The target is mouse B box and SPRY domain-containing protein (Bspry).

Target sequence: SPLLTQLWAASVLGSLSGVEEVLIDERTVSPLLHLSEDRRTLTFIAKKSKVCSDEPERFDHWPNALAATAFQTGLHAWIVNVKHSCAYKVGVASDQLPRKGSGNDCRLGHNAFSWVFSRYDQEFCFSHNGYHEPLPLLRCPAQLGMLLDLQAGELVFYEPASGTVLHIHRASFPQVLFPVFAVADQLISIVRGPLAT

Starting nanobody sequence: EVQLVESGGGVVQPGGSLRLSCAASGFTFSSYAMYWYRQAAGIERELIASIYSGGSTNYVDSVKGRFTISRDNSENTMYLQMNSLRAEDTGLYYCASRDIYEGWTFEYDFDYWGQGTLVTVSS

Modelled complex:
């Protein structure tokens, strides 16, 4: 039930020492994106930046980026402000996610290396390995919380303001996961956690 | 054969209004997300407003509350109503489109661009 789901989310969040400090790894950022100086905001620029350095880690076709922090064990949470974008993906990816090319292997949610909550227009979806599960949200969230429990094998998407769980995915995750992001309209921002639980 | 043609640019004083139009042909307009970009001298193009086939609209903060994007699918035309214009709104305004109907996909290149229409805000 929604009430039990909210109580579960509040209980799990209460067991955390705080929301993780997540910063974007500038070496991974697609040329279609501009990364802010504080490494928290990705802005879609639609035209490849010619000043981007040539990095092996950089996505070169899809407007993706990874966080610098990898998660290997334990319980982790981070929040993304998504109120300014009608086209985005957020979630986790394996370190094995390919970076180069226009194929599905680099396209978040279309491969075995990425697990994402996405928005396009008025449609919301959870995607992994080419399977896309529509999520019938009643309203567009302004912020998305992610909670990753690597021991339990759970990835939870929730709305921080209400504590409402939007989706739970259960899987045997690879040992190393990074927060992953894509944006194709305006911007998304990682929330600095002064409201750590 | 796809064409996007902007019109409605001109010279206006600060505080004034303009309405830009983007006439589209050569594709199924109602299926495409449509976008307005602007480019000031010496600066890269910036996305300022978007409108999706399902009704979502989005604006960069600097124009929110002053600009309104809209579309008329029966006339294959997108509009940008610009009110309370400021000197920093001066630039070349482009319309663009992207066919991303596969749903949950992002394209990093827009399919089509117009040539732009010039807006000058000066006293």
């Amino acid at each position: 039930s929604p009430l039990l789901t909210q109580l579960w989310a509040a209980s799990v969040l209460g067991s955390l020492s705080g929301v993780e400090e997540v910063l974007i790894d500038e070496r991974t950022v697609s040329p279609l994106l501009h990364l802010s100086e504080d490494r928290r905001t990705l802005t879609f620029i639609a035209k490849k930046s010619k000043v981007c350095s040539d990095e092996p880690e950089r996505f070169d076709h899809w407007p993706n980026a990874l966080a610098a922090t990898a998660f290997q064990t334990g319980l982790h949470a981070w929040i993304v402000n998504v109120k300014h974008s009608c086209a985005y993906k957020v979630g986790v990816a394996s370190d094995q996610l390919p970076r180069k090319g226009s194929g599905n292997d680099c396209r978040l949610g279309h491969n075995a290396f990425s697990w994402v909550f996405s928005r396009y227009d008025q449609e919301f979806c959870f995607s992994h390995n080419g399977y896309h599960e529509p999520l019938p949200l009643l309203r567009c969230p302004a912020q998305l919380g992610m909670l990753l429990d690597l021991q339990a094998g759970e990835l939870v998407f929730y709305e921080p303001a209400s504590g409402t769980v939007l989706h739970i995915h259960r899987a045997s995750f690879p040992q190393v996961l990074f927060p992953v992001f894509a944006v194709a309209d305006q911007l998304i921002s990682i929330v600095r956690g002064p409201l750590a639980t | 054969e796809v064409q996007l043609v902007e019109s409605g640019g001109g010279v206006v004083q600060p505080g004034g209004s303009l309405r830009l139009s983007c006439a589209a042909s050569g594709f199924t307009f109602s299926s495409y997300a449509m976008y307005w970009y602007r480019q000031a001298a010496g600066i890269e193009r910036e996305l300022i407003a978007s409108i999706y086939s399902g009704g979502s609209t989005n604006y960069v903060d600097s124009v929110k509350g002053r600009f309104t994007i809209s579309r008329d699918n029966s006339e294959n035309t997108m509009y940008l109503q610009m009110n309370s214009l400021r000197a920093e709104d001066t630039g070349l305004y482009y319309c663009a489109s992207r066919d991303i109907y596969e749903g949950w996909t992002f394209e990093y290149d827009f399919d089509y661009w117009g040539q732009g229409t010039l807006v000058t805000v000066s006293s």

All structures and binding effects described here are computed, not measured.

## Design 1: Arg98Leu, Phe106Thr

These CDR3 mutations leave predicted binding about the same, so the starting nanobody remains the reference. Position 98 trades a hydrogen bond to the target's Ala184 backbone for packing against Phe44. Thr106 gives up phenylalanine's contacts with target Pro63, Ala87, Tyr88, Lys89 and Ala184. The binder shifts, bringing its Ile100 and Tyr101 into contact, which may compensate.

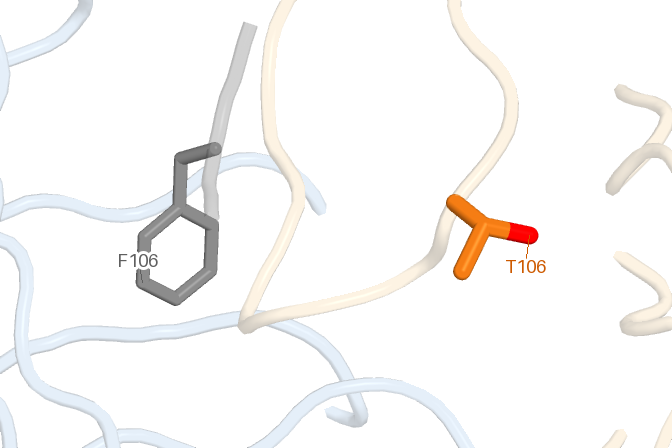
Phe106Thr, with the old binder overlaid on the new pose: old side chain gray, new orange, and target residues blue, though none is near enough to appear here. Here and below, any dashes link polar atoms that lie close in one sampled model; a bond that most other predictions lack is treated as absent in the text.

## Design 2: Tyr35Ser, Phe106Thr

Paired with Tyr35Ser in CDR1, Phe106Thr scores below the reference. Neither residue at position 35 steadily touches the target. Thr106 only grazes target His61 and Trp62, and CDR2 loses hydrogen bonds. This time, no new packing appears to replace the ring.

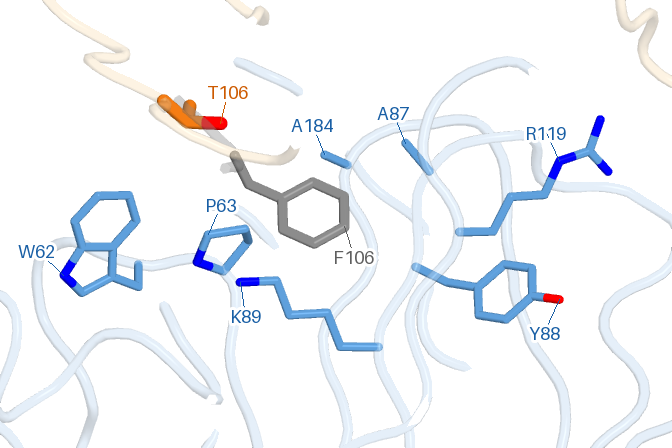
Phe106Thr amid target Trp62, Pro63, Ala87, Tyr88, Lys89 and Ala184.

## Design 3: Tyr101Pro, Phe106Thr

With Tyr101Pro alongside Phe106Thr, predicted binding is slightly stronger, and this becomes the reference. Pro101 brushes target Arg107 and Tyr120, where tyrosine had no steady contact. Position 106 again loses its packing, but the binder's Thr105 settles against target Trp62. Proline may help by stiffening CDR3.

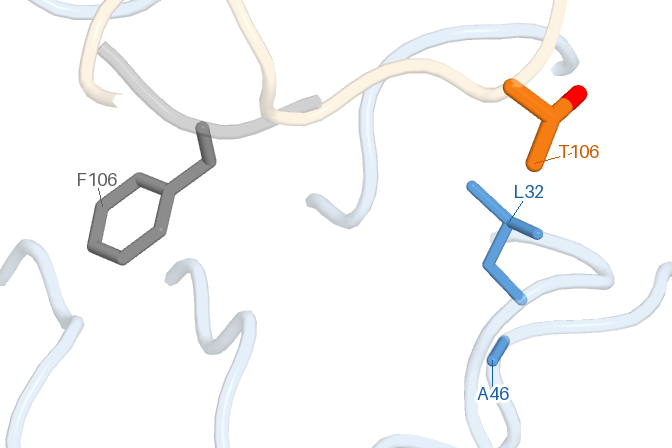
Phe106Thr in overlaid binders, near target Leu32 and Ala46.

## Design 4: Glu102Lys, Thr105Asp, Thr106Leu

The modelled interaction gets stronger with these CDR3 mutations, and all are kept. In a shifted pose, position 105 leaves target His61 and Trp62 to form a salt bridge with Lys89 and a hydrogen bond with His110. Leu106 rests against target Ala87, and its backbone bonds to Arg107. Together, these gains seem to outweigh the lost salt bridge between binder Glu102 and target Arg107.

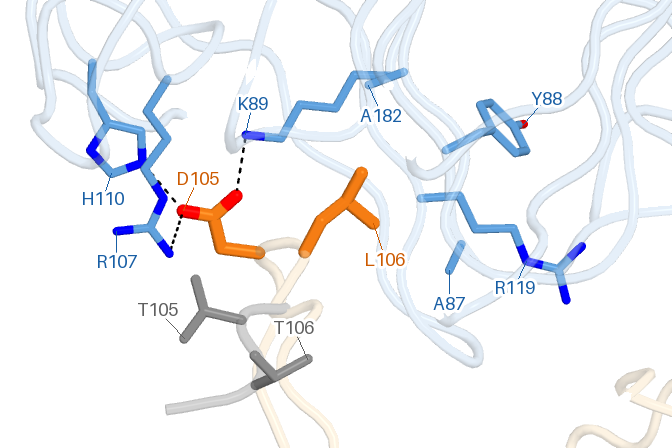
Thr105Asp and Thr106Leu in overlaid binders, with target Ala87, Lys89, Arg107 and H110's imidazole side chain.

## Design 5: Ser56Asp

Ser56Asp in CDR2 makes predicted binding far weaker. Serine fits against target Cys86 and hydrogen-bonds to Arg119, Asp121 and Gln122. The mutant cannot be placed reliably, but a likely cause is repulsion between the new carboxylate and the target's Asp121.

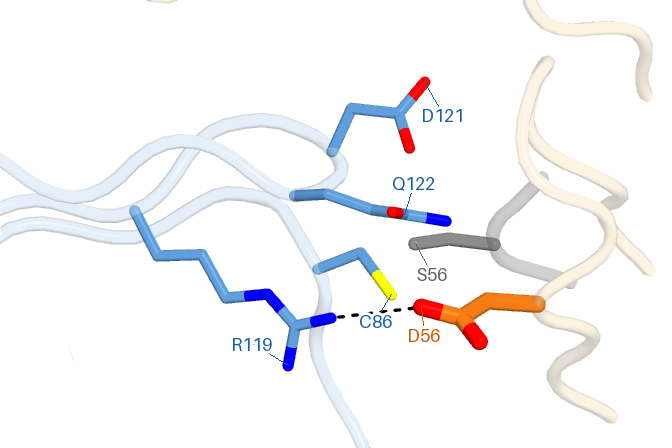
Ser56Asp beside target Cys86, Arg119, Asp121 and Gln122.

## Design 6: Pro101Tyr, Lys102Glu, Asp105Ser

This CDR3 combination scores below the reference. The binder moves, and its Glu102 regains the salt bridge to target Arg107, while Tyr101 only skims the surface. Ser105 loses aspartate's links to target Lys89 and His110, a loss that may exceed the gain.

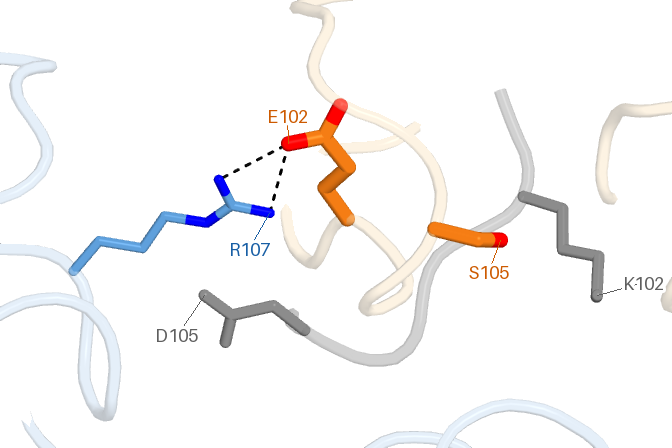
Asp105Ser and Lys102Glu in overlaid binders, with target Arg107.

## Design 7: Pro101Tyr, Asp105Thr, Leu106Thr

Predicted binding is far weaker with these mutations, so the reference stands. Neutral Thr105 cannot form the salt bridge to target Lys89. Thr106 keeps the backbone bond to target Arg107 but loses the packing against Ala87, and the binder's Tyr101 finds no steady partner. Removing a charge pair and a hydrophobic contact together plausibly explains the drop.

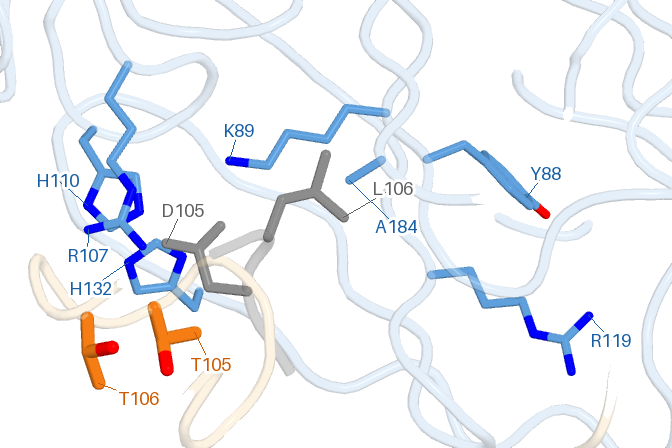
Asp105Thr and Leu106Thr near target Lys89, Arg107, His110 and His132.

## Design 8: Tyr35His, Leu106Phe, Tyr112Ser

This design scores slightly above the reference and replaces it. Where leucine packed only against target Ala87, Phe106 also reaches Pro63, Tyr88, Lys89, Tyr120 and Ala184. A broad ring seems to suit this largely hydrophobic pocket. Binder positions 35 and 112 have no steady contact before or after, though they may contribute indirectly.

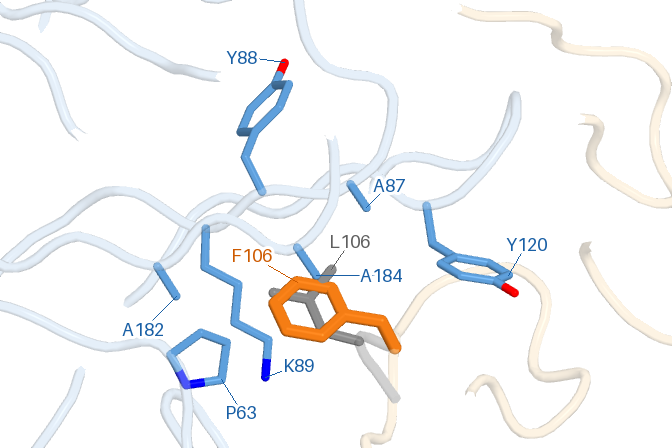
Leu106Phe among target Pro63, Ala87, Tyr88, Lys89, Tyr120 and Ala184.

## Design 9: Gly55His, Ser56Thr, Gly103Tyr, Phe106His

The modelled interaction weakens under these CDR2 and CDR3 mutations. In the altered pose, Tyr103 gains packing against target Cys125 and His132, but the more polar His106 leaves the pocket. His55 stays peripheral, and Thr56 bonds to target Asp121 and Gln122 while losing Cys86. The vacated pocket is a plausible cause, although no mutation is tested alone.

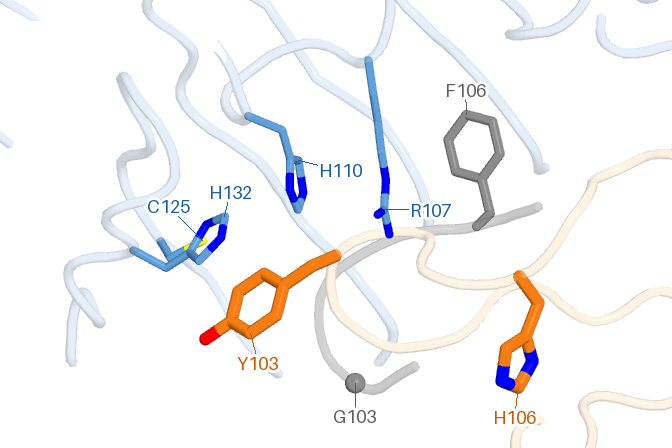
Phe106His and Gly103Tyr in overlaid binders, with target Arg107, His110, Cys125 and His132.

## Design 10: Tyr52Arg, Gly103Leu, Trp104Tyr, Glu107Gln

Together these score far below the reference. No reliable pose emerges, so only the old contacts offer clues. Tyr52 lies against target Cys86, Tyr120, Asp121 and Asp185. Trp104 covers target His110, Cys125 and His132, and Glu107 forms a salt bridge with target Arg107, while the binder's Gly103 makes little contact. Disturbing several anchors at once probably costs too much.

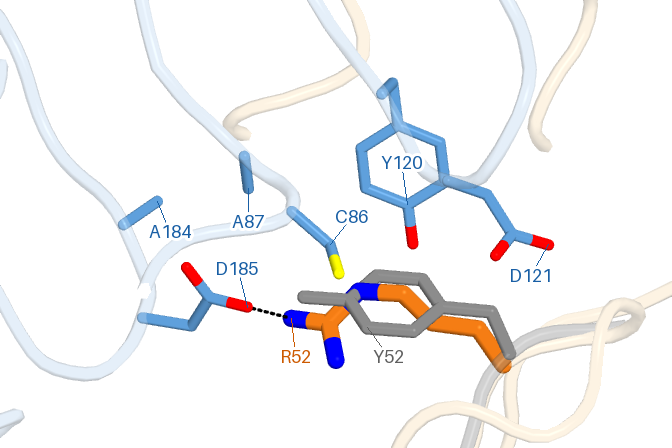
Tyr52Arg beside target Cys86, Tyr120, Asp121 and Asp185.

## Design 11: Asp99Ile, Ile100Lys, Pro101Ser, Lys102Ser

Rewriting this CDR3 stretch gives stronger predicted binding and a new reference. Ile99 gives up aspartate's hydrogen bond to target Tyr120 but packs against both that ring and Ala184. Ser101 also meets Tyr120, while binder position 100 still only brushes it. Ser102 hydrogen-bonds to target Arg107, where lysine had brought positive charges together. Better packing and relieved repulsion may both contribute.

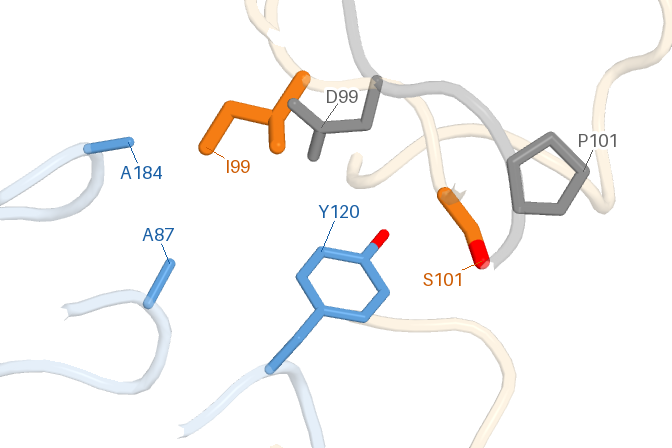
Asp99Ile and Pro101Ser with target Ala87, Tyr120 and Ala184.

## Design 12: Ser56Glu

With Ser56Glu, the modelled interaction gets far weaker. Glutamate still touches target Cys86, but loses serine's hydrogen bonds and puts negative charge beside Asp121, and the binder shifts. Both acidic replacements thus suggest that this site disfavors a carboxylate.

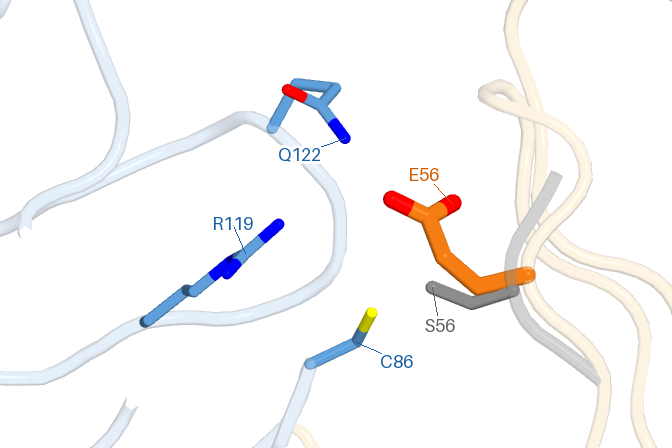
Ser56Glu in overlaid binders, near target Cys86, Arg119 and Gln122.

## Design 13: Ser112His

Ser112His scores about level with the reference and is not kept. Neither side chain at this late CDR3 position steadily contacts the target, which fits the neutral result.

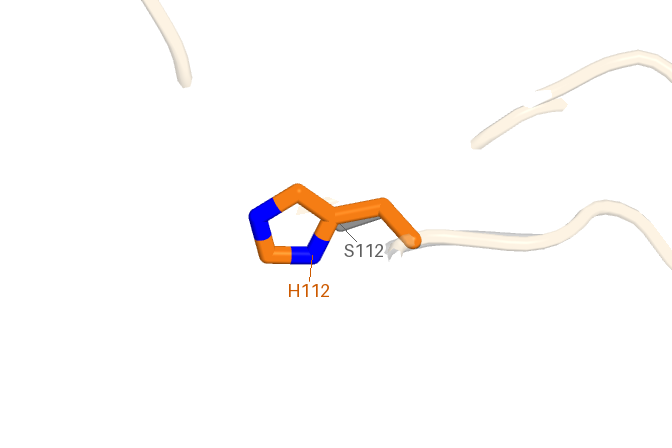
Ser112His, with no target residue near enough to show.

## Design 14: His35Tyr, Phe106Trp

Predicted binding is weaker with this pair. Trp106 keeps phenylalanine's contacts and adds target Pro63, Ala182 and a hydrogen bond to the Arg119 backbone. Tyr35 now grazes target Tyr120, and the binder's Ser56 loses some contacts. These mixed changes do not clearly explain the decline.

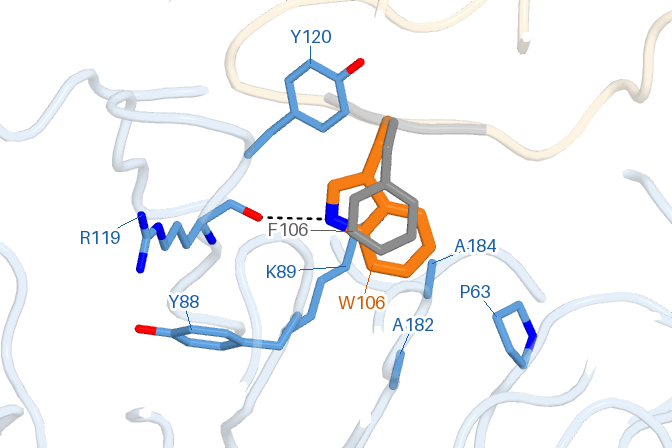
Phe106Trp among target Pro63, Tyr88, Lys89, Arg119, Tyr120 and Ala182.

## Design 15: Ser31Arg, Phe106Trp

Combined with Ser31Arg in CDR1, Phe106Trp scores slightly above the reference, and both are kept. Position 31 only skims target Tyr120, before and after. Trp106 again extends the pocket contacts and bonds to the target's Arg119 backbone, as an indole NH can and a phenyl ring cannot. This hints that His35Tyr hurt the previous design, though Arg31 may also help here.

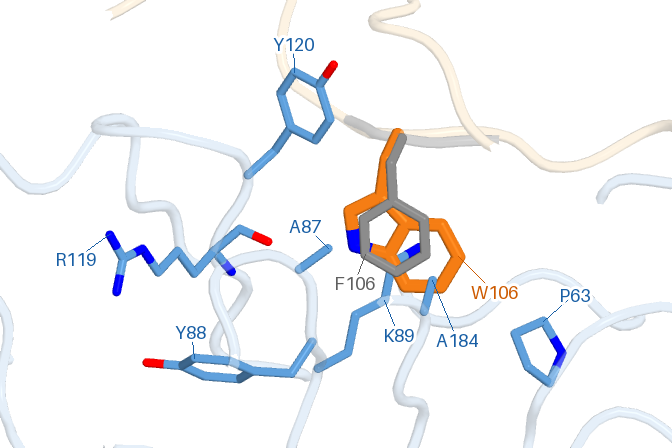
Phe106Trp with target Pro63, Ala87, Tyr88, Lys89, Arg119 and Tyr120.

## What Bspry wants from a binder

Design 15 is the best overall, with far stronger predicted binding than the start. It carries Ser31Arg, Tyr35His, Asp99Ile, Ile100Lys, Tyr101Ser, Glu102Ser, Thr105Asp, Phe106Trp and Tyr112Ser.

Final sequence: EVQLVESGGGVVQPGGSLRLSCAASGFTFSRYAMHWYRQAAGIERELIASIYSGGSTNYVDSVKGRFTISRDNSENTMYLQMNSLRAEDTGLYYCASRIKSSGWDWEYDFDSWGQGTLVTVSS

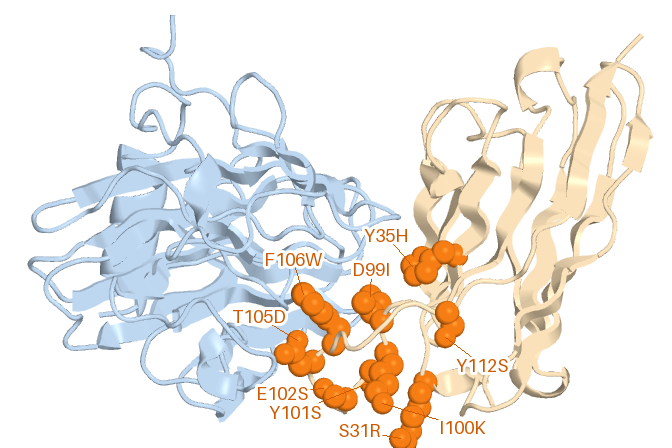
The final complex, with the target pale blue, the binder pale orange and side chains that differ from the start as orange spheres.

In CDR2, the predictions favor keeping the original hydrogen-bonding residues. The binder's Ser50, Tyr52 and Asn58 engage target Asp185, and its small, neutral Ser56 bonds to target Arg119, Asp121 and Gln122.

In CDR3, they favor a large aromatic residue at 106, in the pocket around target Ala87, Tyr88 and Ala184, and aspartate at 105, facing target Lys89 and Arg107. A hydrophobic residue at 99 and serine at 101 suit target Tyr120, while a neutral hydrogen-bonding residue at 102 suits Arg107. The binder's Trp104 and Glu107 supply further packing and charge pairing. These preferences are inferred from combined mutations.

The clearest thing to avoid is an acidic residue at binder position 56. The predictions also disfavor designs that remove the charge at 105 or replace Tyr52, Trp104 and Glu107 together.